# Nanobody recognition of an Oscillospiraceae UPF0102 protein

The target was UPF0102 protein SAMN02910406_01654, from Oscillospiraceae.

Target sequence: MQKKQNSRDIGEDYVCGYLRENGYEILERNFTVRGGEIDIIASQGNKIAFVEVKTRKVGALTTGESAITYTKKQRLIKTARVYLSKKNIKAFCRFDVAVVHHDGGKVVFFKYYRSAFDASSK

Starting nanobody, numbered sequentially along the chain: QVQLVEYGGGSVQAGGYLRLSCVASGSTFYILRRGWYRQAPGKERELVASINVGGSTKYADSVKGRFTISRDNAKNTVYLQMNSLKPEDTAVYYCAARRIGASGFDYWGQGTQVTVSS

The predicted pose of the binder on its target:
Amino acid sequence: MQKKQNSRDIGEDYVCGYLRENGYEILERNFTVRGGEIDIIASQGNKIAFVEVKTRKVGALTTGESAITYTKKQRLIKTARVYLSKKNIKAFCRFDVAVVHHDGGKVVFFKYYRSAFDASSK
Amino acid sequence: QVQLVEYGGGSVQAGGYLRLSCVASGSTFYILRRGWYRQAPGKERELVASINVGGSTKYADSVKGRFTISRDNAKNTVYLQMNSLKPEDTAVYYCAARRIGASGFDYWGQGTQVTVSS
Repeated sequence: MQKKQNSRDIGEDYVCGYLRENGYEILERNFTVRGGEIDIIASQGNKIAFVEVKTRKVGALTTGESAITYTKKQRLIKTARVYLSKKNIKAFCRFDVAVVHHDGGKVVFFKYYRSAFDASSK
Repeated sequence: QVQLVEYGGGSVQAGGYLRLSCVASGSTFYILRRGWYRQAPGKERELVASINVGGSTKYADSVKGRFTISRDNAKNTVYLQMNSLKPEDTAVYYCAARRIGASGFDYWGQGTQVTVSS
């Protein structure tokens, strides 16, 4: 019997698969603290990527890509700092965005934006 | 510098158990994965178990269901609980760590002997 998935799970699962196929190691999913959440945390080379996954169902009148607001960026940066502190990690960081569109449980569009914004200054 | 020191090795009868610990010291904030390797006489060093900062584990097939890796971040310590030990588990066990950006494990302990008698 097939397990029902919600839109968020479809997008995140697809993105994790993409990341693994491209040499990333997945460190954490759905890291949540008061005031913020990060969908996927992964390492590649000497950087840790904090990935926001934007998932939309086909049938909407809009495309799946939108700019991340200043407020959202600040929440992501704050949450990333909490993660690094809790895990006792010092690393260069990257903030990425993945856009996923699905139809009938299948991914029909995918775009990955490396360094969608630059919040790490070292 | 990172230093890794193993504790808990020793001799035990087949069917017994041991718990190994590995204490890390120094600049450990670049370490993303810690693990245990072992080397029996005449054999190559092999991965036994590893764990990343998010808790994701990998195990050699020969130890699955018998060994458990875990970590205590507050103590900078990684553990290997070894149950249902067999003579084939006899080896020097090495703690290892992999830095961000490294292609493999690049810090190693001195090793601790585990001997399982029949």

None of these binders was made or assayed, and all structures and binding outcomes are computed predictions.

## Round 1: A102→S

Binder residue A102, in CDR3, had no lasting contact with the target. The A102→S variant's affinity was estimated to be close to that of the starting sequence, which remained the parent. Serine found no steady partner either, suggesting that a hydroxyl here had little to offer the interface.

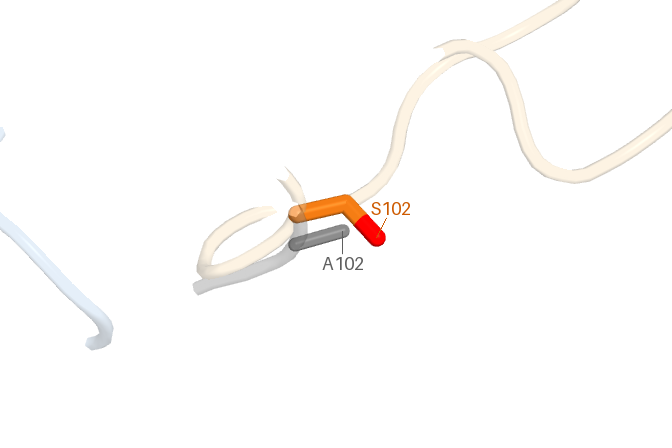
A102→S, with the old side chain gray and the new one orange; target residues, blue in close-ups, are too distant to appear here. Dashes in these pictures mark polar contacts in a single prediction; the text follows the consensus of the predictions, so the two can differ.

## Round 2: R98→H

R98, in CDR3, formed a salt bridge with target E25. The R98→H variant was predicted to bind far less avidly than the parent sequence and was dropped. It could not be placed reliably on the target. Histidine is shorter than arginine and mostly neutral, so the loss of positive charge near E25 may have contributed.

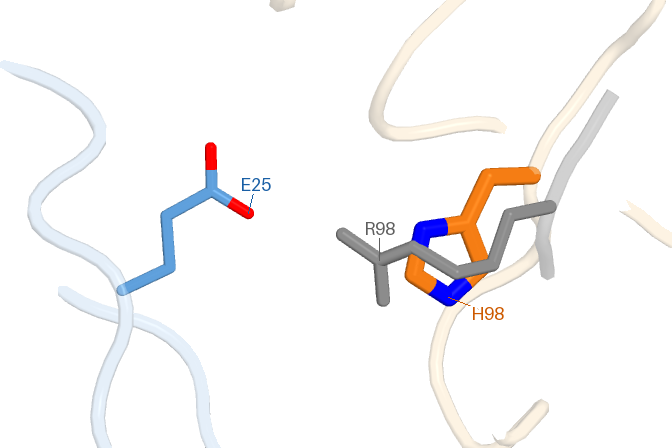
R98→H beside target E25.

## Round 3: L32→N

In CDR1, L32 rested against target I89. The L32→N variant was expected to lose much of the parent's affinity and was discarded. No dependable binding mode emerged. A polar amide probably made a poor substitute for leucine beside a hydrocarbon side chain that could offer it no hydrogen bonds.

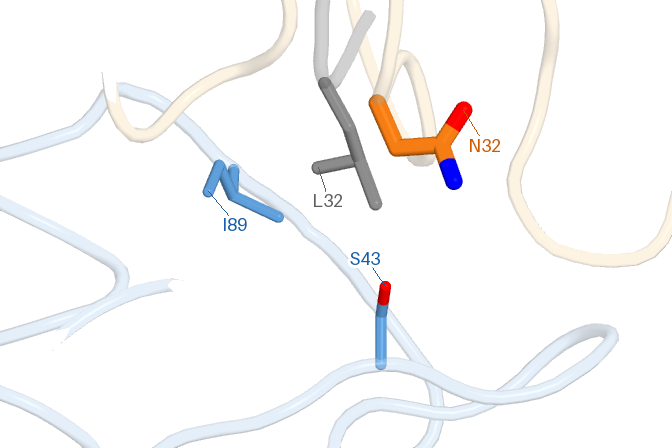
L32→N with target S43 and I89.

## Round 4: S56→M

S56, in CDR2, had no consistent partner on the target. Taken alone, the S56→M replacement was predicted to tighten binding, and the variant became the parent sequence. Methionine lay against target I26, and binder N52 gained a contact with target L27. The longer, nonpolar side chain apparently reached a hydrophobic surface that serine had left unused.

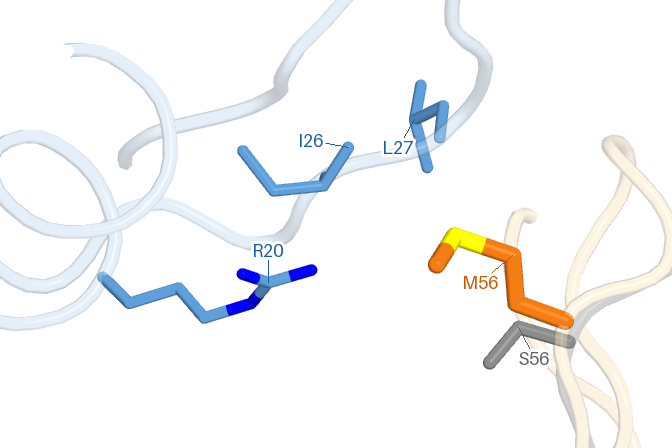
S56→M with target R20, I26 and L27.

## Round 5: G54→A and I100→V

G54, in CDR2, grazed target L27, E28 and K87, while I100, in CDR3, leaned on target N46 and K47. With G54→A and I100→V, affinity was estimated to be far below that of the parent sequence, and neither replacement was kept. The variant's position on the target was uncertain. A methyl group added at 54 might have crowded the interface, or one removed at 100 might have loosened it; the effects could not be separated.

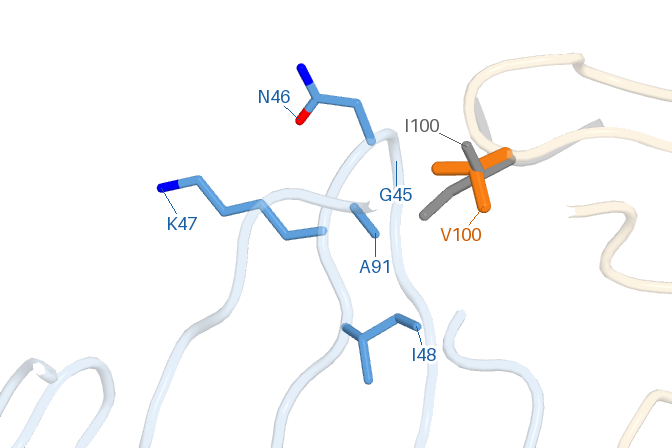
I100→V, overlaid on the parent's pose, with target G45, N46, K47, I48 and A91.

## Round 6: F29→N and I100→F

F29, in CDR1, lay against target N88 and K90 and shared a backbone hydrogen bond with K90; I100 touched target N46 and K47. The variant carrying F29→N and I100→F was modelled as likely to bind less avidly than the parent sequence and was set aside.

N29 preserved the old contacts, whereas F100 met target S43, I48 and I89 instead. Elsewhere, binder L32 parted from target I89, binder M56 parted from target I26, and binder V53 lost its backbone hydrogen bond to target K87. Accommodating the larger ring at 100 may have displaced the other loops, although neither replacement was isolated here.

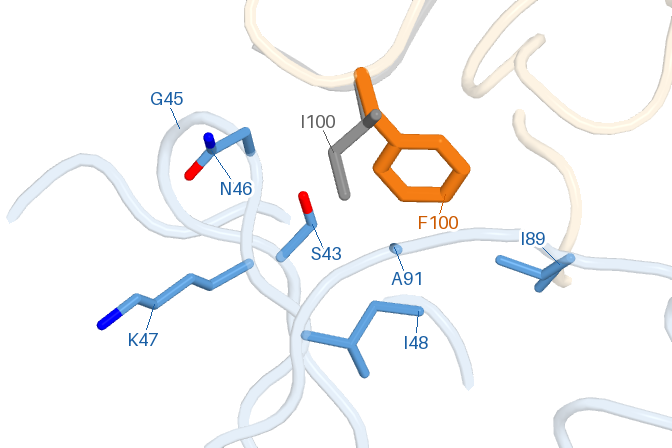
I100→F among target residues including S43, N46, K47, I48 and I89.

## Round 7: R33→N and G54→L

R33, in CDR1, made a second salt bridge to target E25, and G54 skimmed target L27, E28 and K87. The variant with R33→N and G54→L was predicted to suffer a large loss of affinity, so the parent sequence stood. No trustworthy complex was obtained. Lost charge and added bulk at a close approach were both plausible causes.

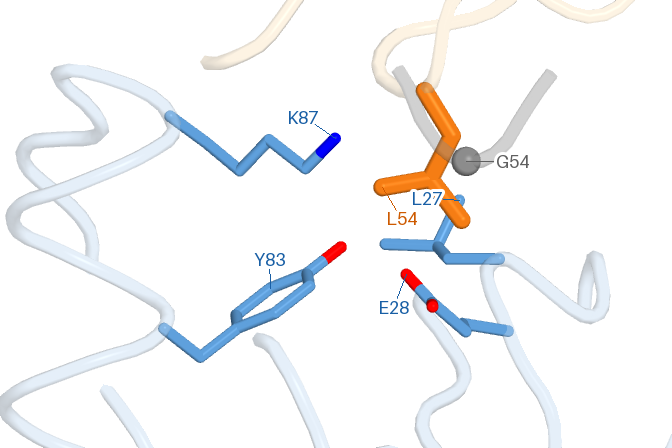
G54→L with target L27, E28, Y83 and K87.

## Round 8: R98→H and I100→M

Within CDR3, R98 paired with target E25, and I100 met target N46 and K47. Taken together, R98→H and I100→M were expected to weaken binding and were not retained. H98 had no steady partner, while M100 touched target N46 and A91. Lost charge again offered an explanation. The setback was smaller than with R98→H in round 2, but the parent had since acquired M56, so M100 could not be credited with the difference.

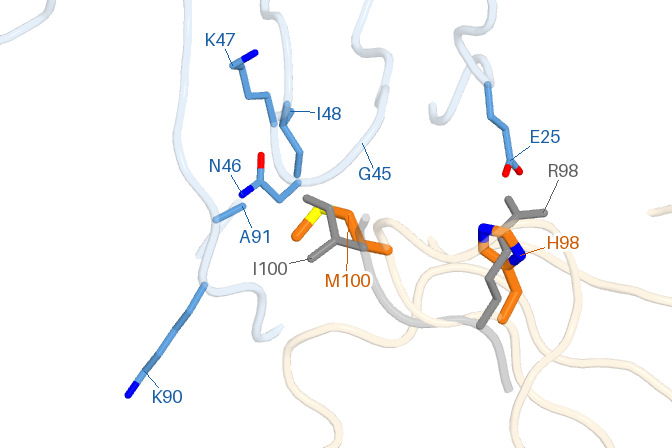
R98→H and I100→M with target residues including E25, N46, K47 and A91.

## Round 9: L32→V and G54→F

Binder L32 contacted target I89, and G54 lay just within reach of target L27, E28 and K87. The affinity of the variant with L32→V and G54→F was estimated to be much lower than the parent's, and it was discarded. Its binding geometry remained unresolved. Valine may have been too short at 32, or a phenyl ring too large for the space beside glycine.

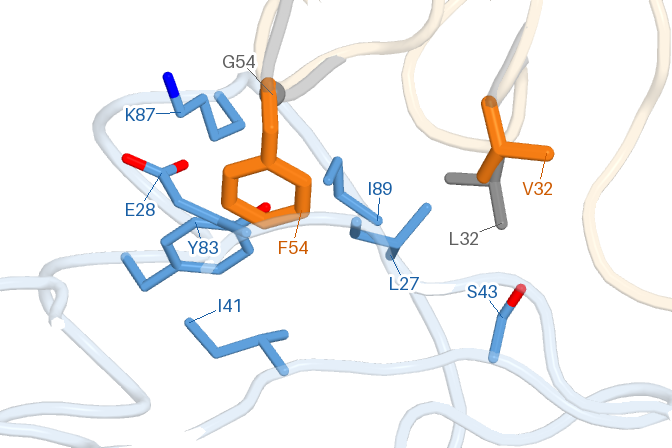
L32→V and G54→F, overlaid on the parent's pose, with target residues including L27, E28, K87 and I89.

## Round 10: R33→K and R98→K

Both binder arginines formed salt bridges with target E25. The variant with R33→K and R98→K was predicted to bind about as well as the parent sequence, which stayed in place. K33 maintained its bridge, but K98 made no lasting contact. Two direct bridges thus appeared unnecessary in this setting. Unlike histidine, lysine kept a positive charge at 98, which may have helped even without close pairing.

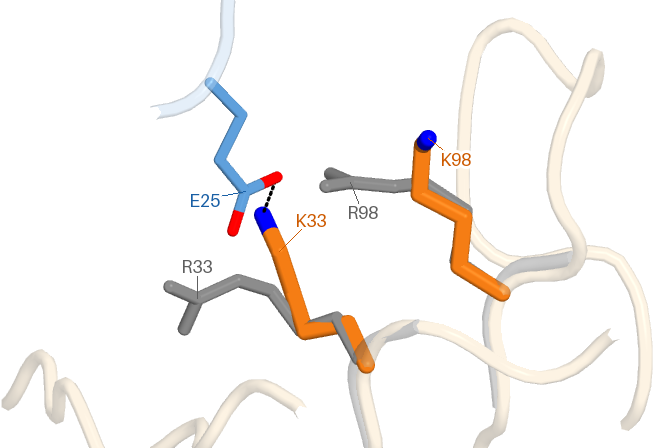
R33→K and R98→K beside target E25.

## Round 11: L32→P

L32 supplied CDR1's nonpolar contact with target I89. The L32→P variant was computed to lose a great deal of affinity and was dropped. It had no well-defined position on the target. Proline lacks leucine's reach, restricts the backbone and removes an amide hydrogen, so it could have disturbed both the contact and the loop's shape.

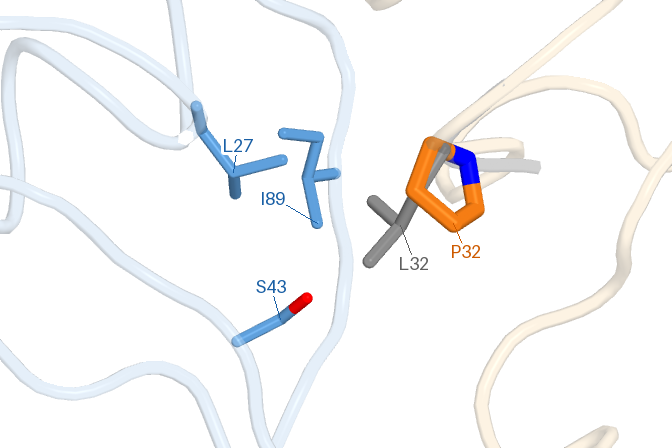
L32→P, overlaid on the parent's pose, with target L27, S43 and I89.

## Round 12: I100→F

Binder I100 sat against target N46 and K47. Taken alone, I100→F was predicted to make binding far weaker, and the parent sequence was retained. No reliable arrangement of the complex was found, suggesting that the rigid ring fitted poorly where branched isoleucine had been. The contacts did not explain why the same replacement had cost less alongside F29→N in round 6.

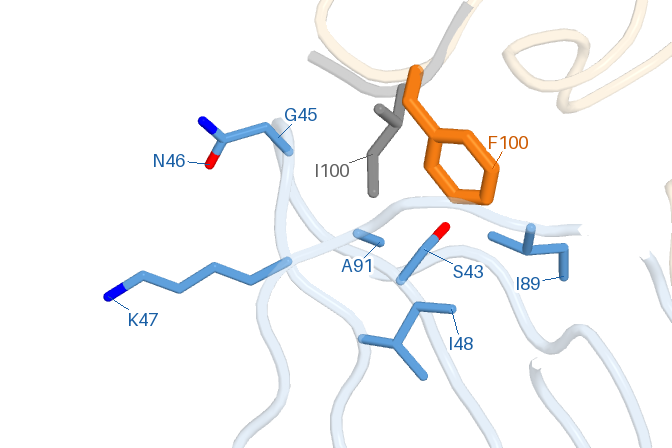
I100→F with target S43, G45, N46, K47, I48, I89 and A91.

## Round 13: R33→A and M56→Y

Binder R33 bridged to target E25, and M56 covered target I26. With R33→A and M56→Y, affinity was estimated to be lower than the parent's, and the pair was not kept. A33 had no stable contact. Y56 reached target I26 and L27, while binder N52 lost its contact with L27. The broader tyrosine contact may have failed to repay the missing salt bridge, but its own effect remained unknown.

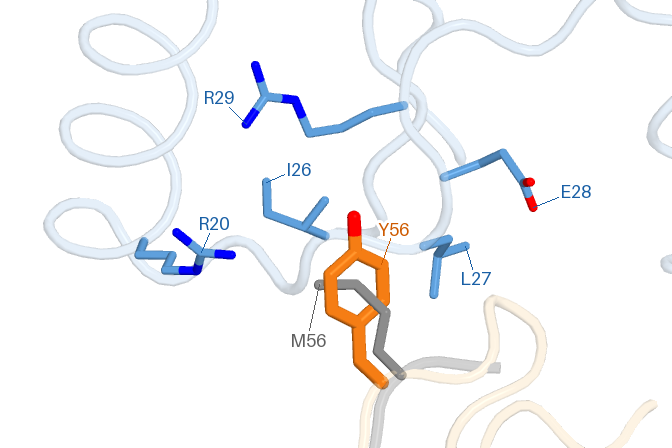
M56→Y with target R20, I26, L27, E28 and R29.

## Round 14: I100→V and G101→H

In CDR3, I100 touched target N46 and K47, and G101 hydrogen-bonded to target G45, backbone to backbone. The variant with I100→V and G101→H was expected to bind much less avidly than the parent sequence and was set aside. Its contacts could not be assigned with confidence. Glycine permits backbone angles that other residues resist, so histidine may have strained the pairing with G45, though the shorter side chain at 100 could also have mattered.

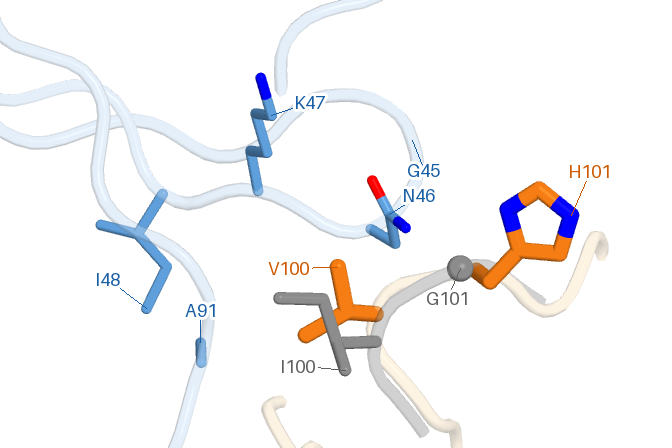
I100→V and G101→H with target G45, N46, K47, I48 and A91.

## Round 15: Y30→F and V53→N

Y30, in CDR1, lay along target K90. V53, in CDR2, nestled against target L27 and I89, and its backbone hydrogen-bonded to target K87. The variant with Y30→F and V53→N was predicted to lose affinity heavily and was discarded. No convincing bound orientation emerged. A polar amide between two hydrophobic target residues seemed the likelier cause, but loss of the tyrosine hydroxyl could not be excluded.

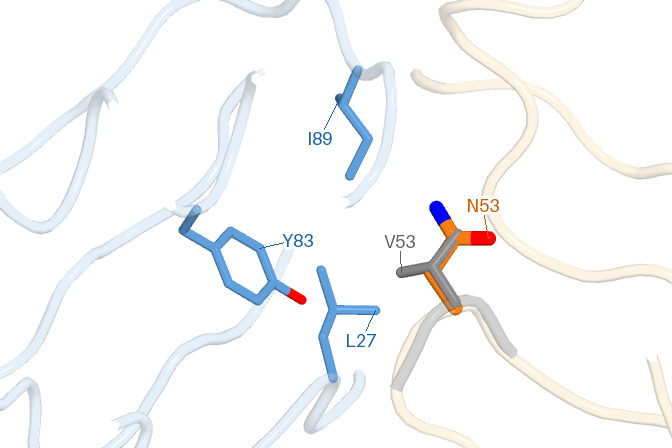
V53→N, overlaid on the parent's pose, with target L27, Y83 and I89.

## Round 16: Y30→F and V53→L

Binder Y30 still met target K90, and V53 engaged target L27, I89 and K87. Together, Y30→F and V53→L were modelled as loosening binding, so the parent sequence stood. F30 kept the K90 contact. L53 touched target Y83, K87 and I89, but lacked the L27 contact and the backbone hydrogen bond.

Because this round and the previous one shared Y30→F, the milder setback here favored leucine over asparagine at 53. The site appeared to prefer a nonpolar residue, with valine's smaller size perhaps fitting better.

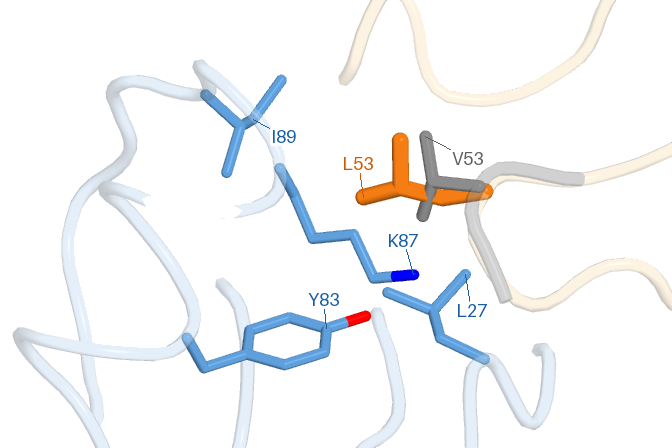
V53→L with target L27, Y83, K87 and I89.

## Round 17: F29→G and R34→M

In CDR1, F29 rested on target N88 and K90 and bonded to the K90 backbone, whereas R34 had no regular target contact. The affinity of the variant with F29→G and R34→M was estimated to be higher than the parent's, and both replacements were carried forward.

G29 gave up the ring's contacts but kept the backbone hydrogen bond, and binder I100 gained a contact with target I48. The aromatic ring was evidently dispensable in this combination. A more flexible CDR1 or the change at 34 might have let the loops settle differently, but neither could be credited alone.

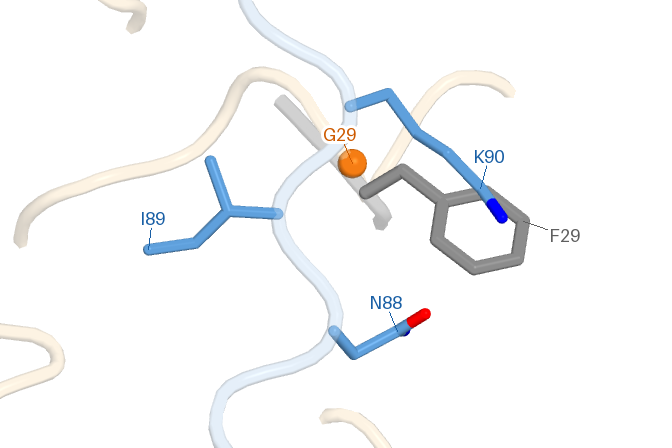
F29→G with target N88, I89 and K90.

## Round 18: L32→I and G104→S

In the new parent sequence, L32 lay against target I48, while G104, in CDR3, had no steady partner. The variant with L32→I and G104→S was predicted to bind more avidly and became the parent in turn.

I32 met target L27 and S43, and binder I100 also gained a contact with S43. S104 made no lasting contact. Isoleucine kept leucine's size and nonpolar character while branching nearer the backbone, which may have suited this surface better. An indirect effect of serine on CDR3 was also possible.

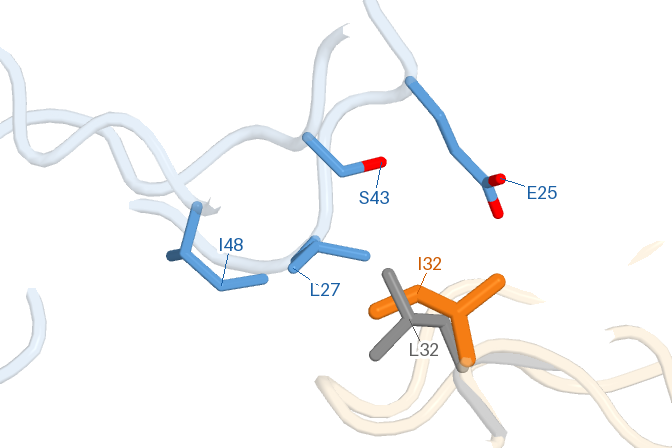
L32→I with target E25, L27, S43 and I48.

## Round 19: G54→D and G101→Y

Binder G54 now brushed target L27, E28 and Y83, and G101 held its backbone bond to target G45. The variant with G54→D and G101→Y was expected to lose much of the parent's affinity and was dropped. Its placement on the target was unreliable. Aspartate might have been repelled by target E28, and either new side chain could have crowded a close approach or strained its loop.

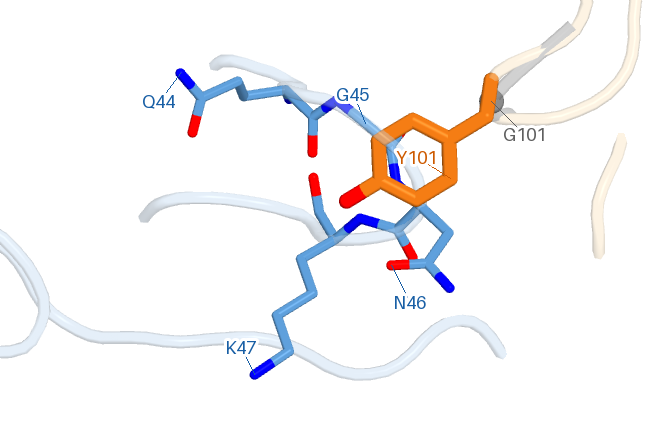
G101→Y, overlaid on the parent's pose, with target Q44, G45, N46 and K47.

## The resulting design

The best design came from round 18 and carried F29→G, L32→I, R34→M, S56→M and G104→S. It was predicted to bind far better than the starting nanobody, with moderate confidence in the modelled interface.

Final sequence: QVQLVEYGGGSVQAGGYLRLSCVASGSTGYIIRMGWYRQAPGKERELVASINVGGMTKYADSVKGRFTISRDNAKNTVYLQMNSLKPEDTAVYYCAARRIGASSFDYWGQGTQVTVSS

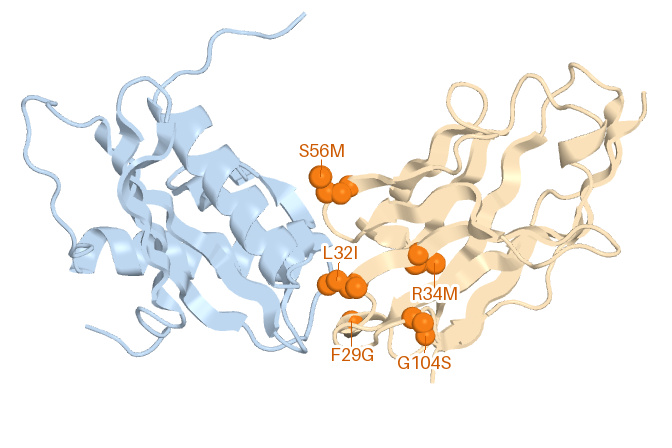
The final complex, with the target pale blue, the binder pale orange and the side chains that differ from the start as orange spheres.

## What the target wants from a binder

The predictions favored nonpolar, nonaromatic side chains of closely matched size. Binder I32, V53 and M56 gathered around target L27, with V53 also reaching target K87 and I89, and M56 covering target I26. Binder I100 spanned target S43, N46, K47, I48 and A91. Only S56→M earned its predicted gain alone; the other retained replacements came in pairs.

Near target E25, the predictions favored positive charge at binder positions 33 and 98, where two lysines served about as well as two arginines. Binder N52 added hydrogen bonds to target E25 and the I26 backbone. Binder positions 29 and 101 paired through their backbones with target K90 and G45, respectively, and needed no side chain to do so. Binder Y30 lay against target K90 and A91, and framework N73 against target K87.

The predictions disfavored asparagine or proline at 32, histidine at 98, phenylalanine at 100 and asparagine at 53. Every variant that removed the charge at 33 or replaced V53, G54, I100 or G101 also fared worse. Most of that evidence came from paired replacements, so keeping those features was the cautious reading rather than a proven requirement.